# Side-chain changes in a minibinder against an SCP2 domain protein

The target is an SCP2 sterol-binding domain-containing protein from a Candidatus Helarchaeota archaeon.

Target sequence: MNLKEKMQIKALFYYVGRGLEVVSRSNEEFQETFETLDGIFQWHVGEVSMYLEAKEGIFDVHYDATHDEPDVTFTVEDIAIAKDILMGKMEGTAAYMSGDLGIAGDIQMGVKFAEVSGILVEELADLLS

Starting binder sequence: MKRKLSKEQIIEIISEGIEILAKDEDITAEEALDYLIENGIFIELPKEKLETLKRVVEQILKQ

The two are predicted to dock like this:
């Protein structure tokens, strides 16, 4: 992973992660959607990592960090695919079905997370265009 | 379905991310923003919104 790719992924991780933190604290409908999806969601894209803690619909994000015992681990090896997922150009569930997004641990929880967080990513993309 | 984030919140999040990226990579905020724009990561913003975002980011990072 070169410096340019690393910068792109770090920025997108912050964009999505901070968006989740903000919306989870300001939107009751979002809180209700995620209130039963408690867990630690670890992400790896090349050398870049972050994990999210979800509890009672509230998200807290830890950038450049790896949790010791995540409930779910997402892995994307192809940087172009990772950018498409994080920018809302490719659905996370579609990427999982094609084998481009790895989900380890609680697969059902991971698929549910990807489904619901994908809606937020698409909303962010629509608002900026 | 109700909108989950306002445009103001999104711009603030983007500005914060540029600041963090600049600090992490030891580059200027302008360089970080230019890298992100050049690679299409800031989702097809109109040119005038990008210039406004650039000014906001520069002001935040002068703190």
């Amino acid at each position: 992973m070169n410096l340019k790719e690393k910068m792109q992924i770090k920025a997108l991780f912050y964009y999505v992660g901070r968006g989740l933190e903000v919306v989870s604290r300001s939107n009751e409908e979002f809180q209700e959607t995620f209130e039963t999806l408690d867990g630690i969601f670890q992400w790896h894209v090349g050398e870049v990592s972050m994990y999210l803690e979800a509890k009672e619909g509230i998200f807290d994000v830890h950038y450049d960090a790896t949790h010791d015992e995540p409930d779910v681990t997402f892995t994307v090896e192809d940087i172009a695919i990772a950018k498409d997922i994080l920018m809302g150009k490719m659905e996370g569930t579609a990427a999982y079905m094609s084998g481009d997004l790895g989900i380890a641990g609680d697969i059902q929880m991971g698929v549910k997370f990807a489904e619901v967080s994908g809606i937020l990513v698409e909303e962010l993309a629509d608002l900026l265009s | 379905m109700k909108r989950k984030l306002s445009k103001e919140q999104i711009i603030e999040i983007i500005s914060e991310g540029i600041e963090i990226l600049a600090k992490d990579e030891d580059i200027t905020a302008e360089e970080a923003l230019d890298y992100l724009i050049e690679n299409g990561i800031f989702i097809e913003l109109p040119k005038e919104k990008l210039e406004t975002l650039k000014r906001v980011v520069e002001q935040i990072l002068k703190q």

All structures and effects described here are computed predictions, not experimental measurements.

## Trial 1: E16K/E44P

Binder E16 forms a salt bridge with target R18 and hydrogen-bonds to target Y14, while binder E44 grazes target L128. The modelled interaction gets weaker, and the starting design remains the parent. The variant has no reliable placement. A lysine facing the target's arginine plausibly turns attraction into repulsion, although the proline may also contribute.

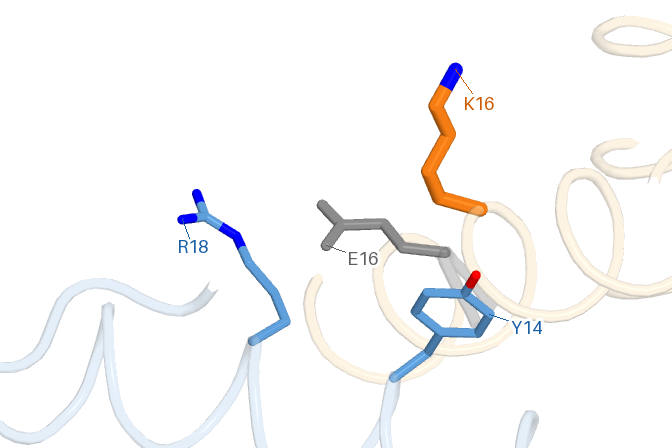
E16K near target Y14 and R18, with the old side chain in gray, the new one in orange and target residues in blue. The close-ups each come from a single predicted structure, whose polar contacts are dashed; the text follows the consensus of the predictions, so the two can differ.

## Trial 2: I13Y/D24E/E25R/L45R

Binder I13 packs against target Y15, R18 and V22, and binder D24 lies near the like-charged target D64. Binder E25 pairs with target K6 and K10, and binder L45 contacts target L128. The set is predicted to be deleterious. No binding mode emerges clearly; possible causes include crowding by tyrosine and an arginine facing two target lysines.

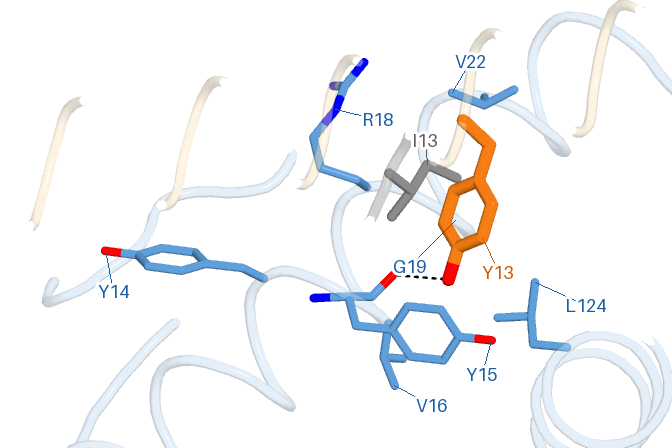
I13Y with target Y15, R18, G19 and V22.

## Trial 3: L5R/I20V/I41M/E44L

Binder L5 rests on target V22 and V23, binder I20 on target Y14, and binder I41 on target Q8 and L12. Binder E44 makes little contact. These changes are predicted to destabilize the complex, whose arrangement becomes uncertain. Placing a charge against two target valines is one likely cost.

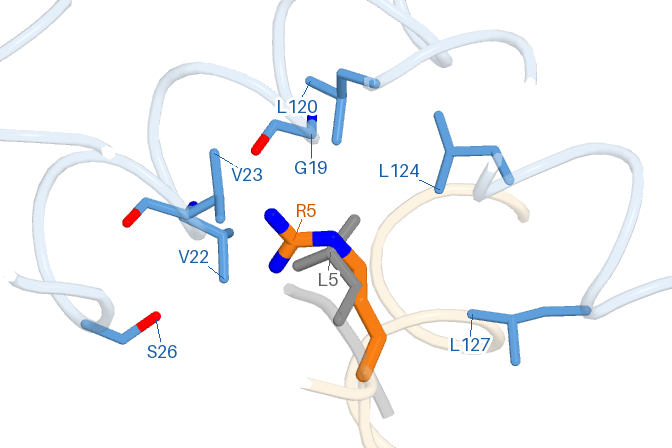
L5R near target V22, V23 and L124, with the designs superimposed.

## Trial 4: N39A/E44D

Binder N39 contacts target K4 and hydrogen-bonds to target Q8; binder E44 only brushes target L128. The modelled interaction gets much stronger, and this variant becomes the parent. Binder A39 packs against target Q8 and L12, while binder D44 has no persistent contact. A small nonpolar residue may let the second helix seat better, but the two changes are not tested separately.

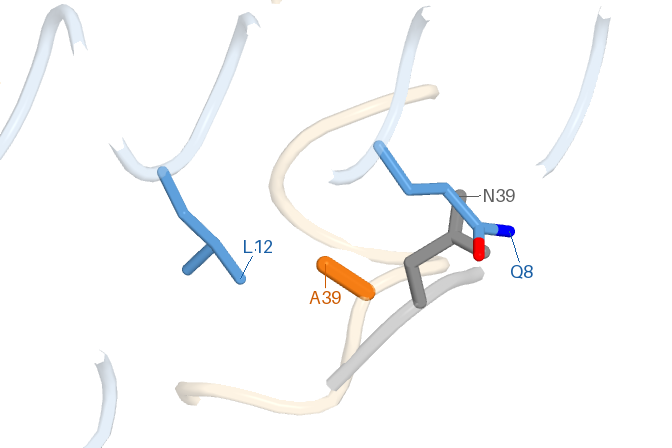
N39A beside target Q8 and L12, with the designs superimposed.

## Trial 5: K7M/I14L/L21N/Y35R

Binder K7 grazes target L127 and L128. Binder I14 packs against target Y15, binder L21 against target A11 and Y14, and binder Y35 against target M7. The combination is predicted to be very harmful and yields no dependable structure of the complex. Asparagine and arginine probably suit these largely nonpolar contacts poorly.

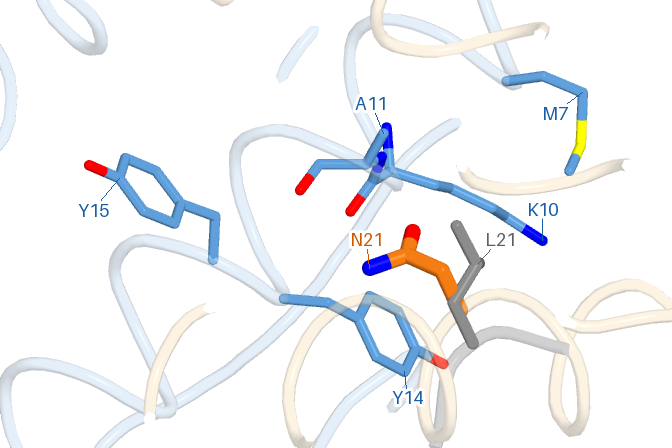
L21N near target A11 and Y14, with the designs superimposed.

## Trial 6: Y35I/L45M

Binder Y35 lies against target M7, and binder L45 against target L128. The modelled interaction gets weaker. Both replacements keep those partners, and binder I35 also reaches target Q8, so the contacts do not explain the decline.

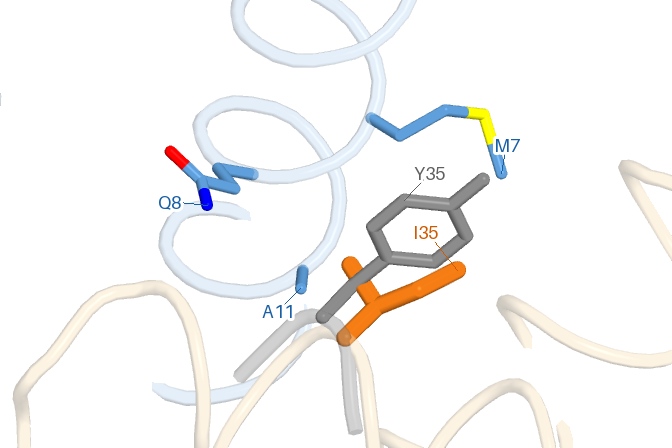
Y35I with target M7, Q8 and A11.

## Trial 7: I10V/G17L

Binder I10 packs against target L124, L127 and L128, while binder G17 lightly touches target Y14 and R18. The pair is predicted to destabilize the complex greatly. Binder V10 trades target L128 for E123. Binder L17 contacts target A11, Y14 and Y15, but binder I14 loses target Y15. Leucine may act as a wedge where glycine allows close approach.

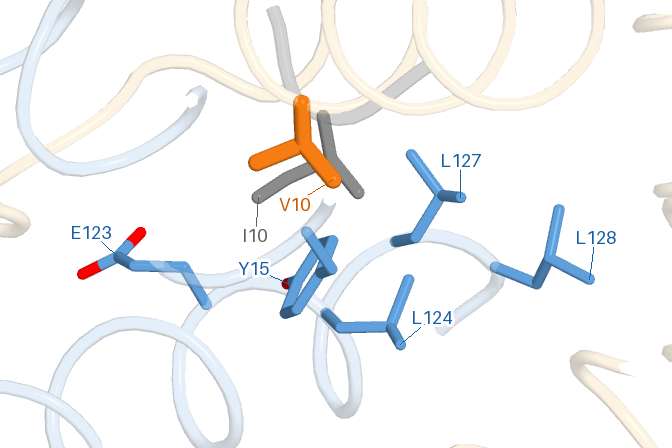
I10V with target E123, L124, L127 and L128.

## Trial 8: L5W/K7L/L36W/F42G

Binder L5 contacts target V23, E123 and L124, and binder L36 contacts target A11, L12 and Y15. Binder F42 rests on target L128, which binder K7 only skims. The modelled interaction gets far weaker, with no trustworthy binding mode. The tryptophans may overfill their sites, while glycine removes an aromatic contact.

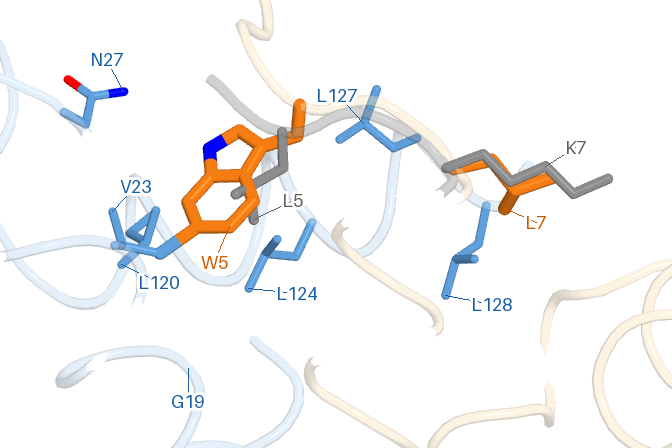
L5W and K7L near target V23, L120, L124 and L127.

## Trial 9: K4A/L36A

Binder K4 has only marginal contact with target E123, whereas binder L36 packs against target A11, L12 and Y15. The two alanines are predicted to be strongly deleterious. Neither makes more than glancing contact, and binder I41 loses target M87. Lost packing at binder position 36 is the likelier cause, since the lysine had little to lose.

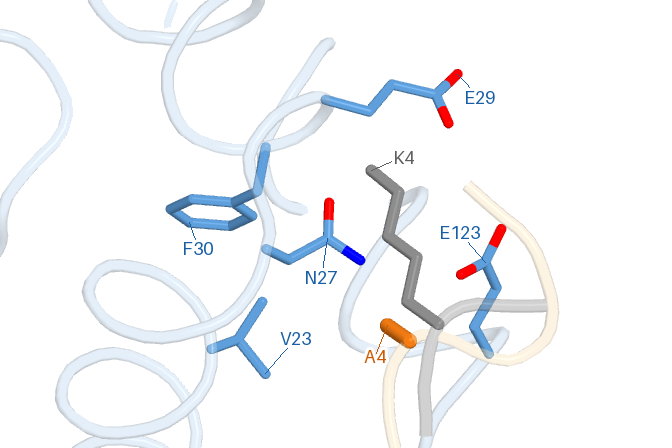
K4A near target V23, N27 and E123.

## Trial 10: K4L/I10A/I14L/I41L

Binder K4 grazes target E123, and binder I10 contacts target L124, L127 and L128. Binder I14 and I41 both touch target Y15, with the latter also on target L12 and M87. Together the changes are predicted to stabilize the complex greatly, and the variant becomes the parent.

Binder L4 packs against target F30, I119, L120 and E123 and forms backbone hydrogen bonds with target N27 and E123. Binder A10 keeps target L127 and L128, binder L14 adds target L128, and binder L41 keeps target Y15 and M87. Leucine filling a hydrophobic site from position 4 is an appealing explanation, though no variant isolates it.

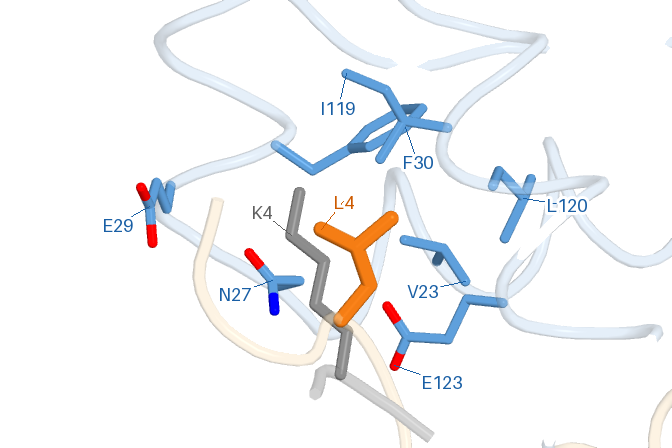
K4L with target N27, F30, I119, L120 and E123.

## Trial 11: R3N/L36V

Binder R3 lies against target E123, and binder L36 against target A11 and L12. The modelled interaction gets much weaker. Binder N3 hardly reaches its partner, binder V36 keeps only target A11, and the backbone hydrogen bond from binder G40 to target K89 disappears. Both replacements may be too short.

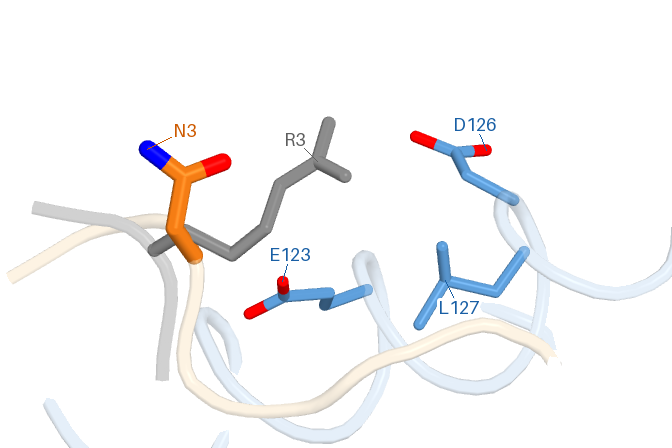
R3N near target E123, D126 and L127.

## Trial 12: M1L/A32V

Binder M1 packs against target I119, and binder A32 just touches target A11. This pair is predicted to be very harmful. Binder L1 only grazes target E29, binder V32 adds no packing, and binder L4 loses its hydrogen bond to target N27. Valine might disturb the fit of the helices, but the contacts leave the cause unclear.

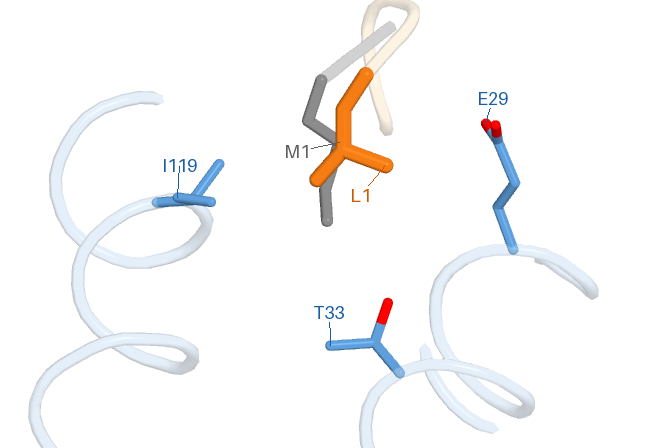
M1L near target E29, T33 and I119.

## Trial 13: R3T/I13Y/Y35T/A39F

Binder R3 contacts target E123, and binder I13 sits among target R18, G19, V22 and L124. Binder Y35 covers target M7 and Q8, and binder A39 target Q8 and L12. A large destabilization of the complex is predicted, and the binder's position becomes uncertain. The new aromatic rings may not fit these close-packed sites.

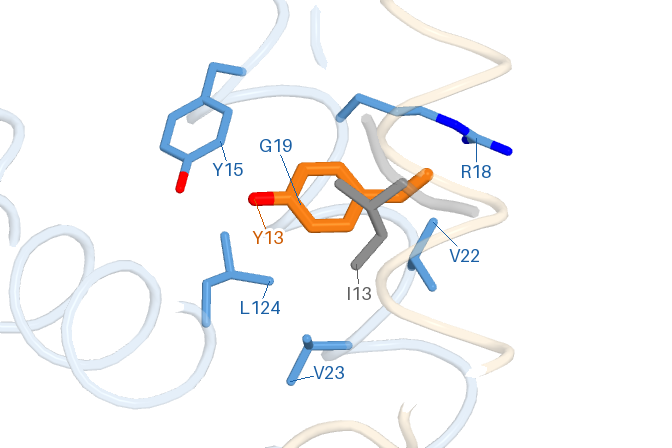
I13Y with target R18, G19, V22 and L124.

## Trial 14: A10F/I13K

Binder A10 touches target L127 and L128; binder I13 contacts target R18, G19, V22 and L124. The modelled interaction gets far weaker. Binder F10 adds target Y15 and L124, but binder K13 packs only against target V22 and brings a positive charge near target R18. Binder L4 and L5 each lose a backbone hydrogen bond. Repulsion and crowding could both contribute.

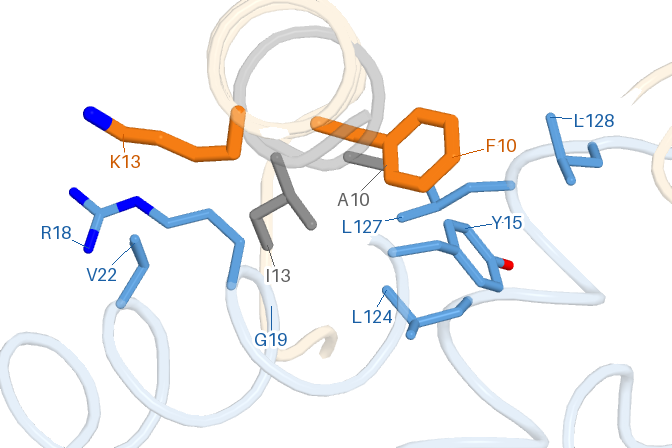
I13K and A10F near target R18, V22, L124, L127 and L128.

## Trial 15: R3H/L21W

Binder R3 rests on target E123, and binder L21 on target K10, A11 and Y14. The changes are predicted to be strongly deleterious. Binder H3 makes a backbone hydrogen bond with target E123 and binder W21 adds target M7, but binder A39 loses target L12. The indole may displace the second helix, although the contacts offer no clear explanation.

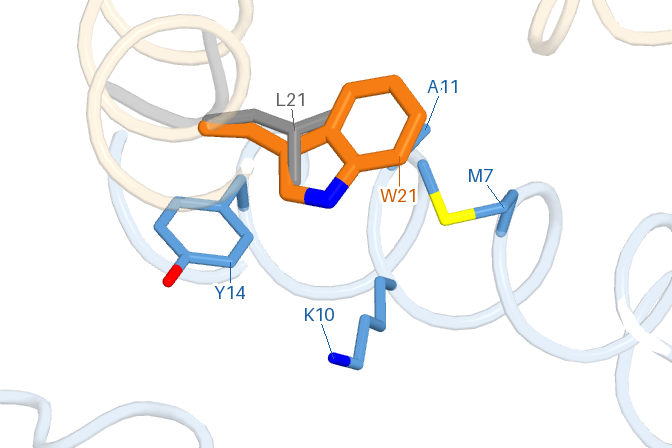
L21W with target M7, K10, A11 and Y14.

## Trial 16: M1I/I20D

Binder M1 contacts target I119, and binder I20 contacts target Y14. The pair is predicted to be roughly neutral, and the parent is retained. Binder I1 has no lasting contact, while binder D20 still lies against target Y14. Both positions appear tolerant, which suggests that A32V mattered more than M1L in trial 12.

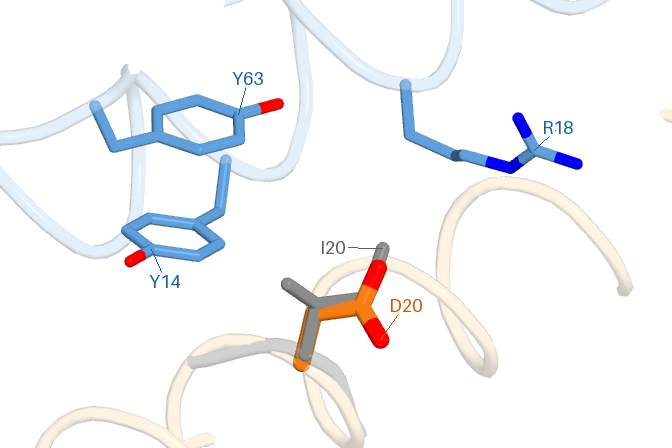
I20D near target Y14, R18 and Y63.

## Trial 17: R3I/A10S/E38A/L41F

Binder R3 contacts target E123, and binder A10 target L127 and L128. Binder E38 skims target K4 and Q8, and binder L41 packs against target Y15 and M87. The modelled interaction gets much weaker. Binder F41 adds target L12, V121 and L124, and binder A38 settles on target Q8, but binder S10 loses target L128. Binder I3 moves onto target V23, F30 and I119 as binder L4 loses target N27, F30 and L120, suggesting competition for one site.

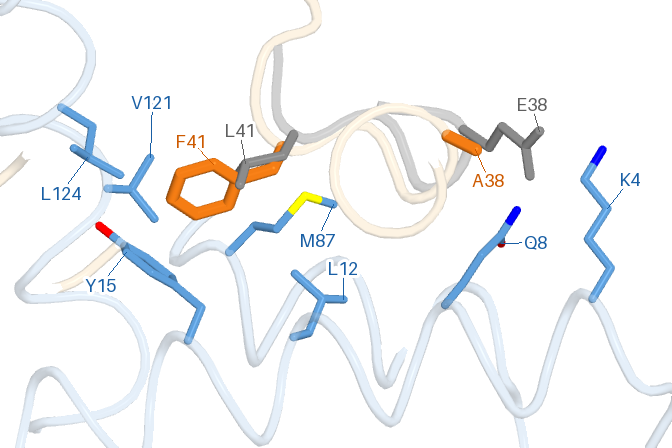
L41F and E38A with target Q8, L12, Y15, M87 and L124.

## Trial 18: K7M/I11Y/I13L/Y35I

Binder K7 brushes target L127 and S129, and binder I11 target L128. Binder I13 contacts target R18, G19, V22 and L124, and binder Y35 target M7 and Q8. The set is predicted to be very harmful. The binder shifts: its M7 gains packing on target L127, its Y11 has no stable partner, its L13 contacts only target Y15 and R18, and its I35 only target M7. Isoleucine's shape may matter at position 13.

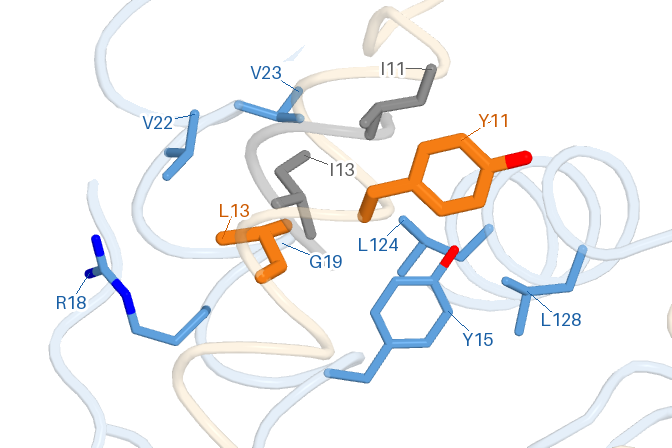
I13L and I11Y near target Y15, R18, V22 and L128.

## Trial 19: A32I/E38L/I43V/L45Q

Binder A32 grazes target A11, binder E38 target K4 and Q8, and binder I43 target K89. Binder L45 packs against target S129. The changes are predicted to destabilize the complex greatly. All the new side chains make only faint contact, while binder L4 loses its bond to target N27 and binder A10 loses target L128. Bulk at position 32 is again a possible, unproven cause.

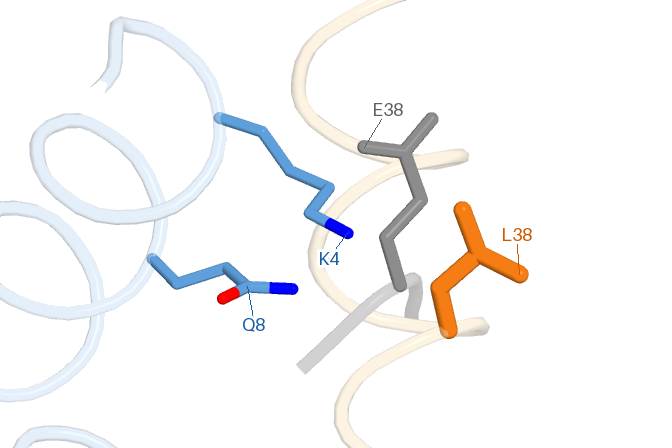
E38L near target K4 and Q8.

## Resulting design

The best design comes from trial 10 and carries K4L/I10A/I14L/N39A/I41L/E44D. Its modelled interaction is much stronger than that of the starting binder, and its interface is predicted with confidence.

Final binder sequence: MKRLLSKEQAIEILSEGIEILAKDEDITAEEALDYLIEAGLFIDLPKEKLETLKRVVEQILKQ

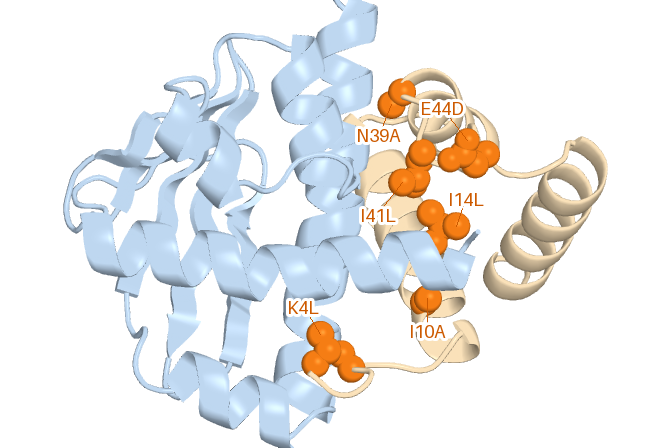
The final complex, with the target in pale blue, the binder in pale orange and side chains that differ from the start as orange spheres.

## What the predictions favor

Because every trial combines changes, preferences at single positions are inferences. The predictions favor a mostly aliphatic binding face. Binder L4 fills the site at target F30, I119 and L120, and binder L5 covers target V23, L124 and L127, with backbone hydrogen bonds securing this loop. In the first helix, binder A10 and L14 meet target L128, binder I13 fits against target G19 and V22, and binder L21 covers target A11 and Y14. Further along, binder Y35, L36 and A39 cover target M7, Q8, A11 and L12, and binder L41 contacts target Y15 and M87.

Acidic residues suit the basic edge of the site, with binder E16 facing target R18 and binder E25 facing target K10. Binder R3 is best kept against target E123, whereas binder positions 1 and 20 seem flexible in their requirements.

The predictions argue against positive charge at binder positions 5, 13, 16 and 25, against enlarging binder G17, A32 or A39, and against shortening binder L36. Variants that introduce aromatic rings at the interface consistently fare worse, even when they add contacts, so close fit appears to matter more than bulk.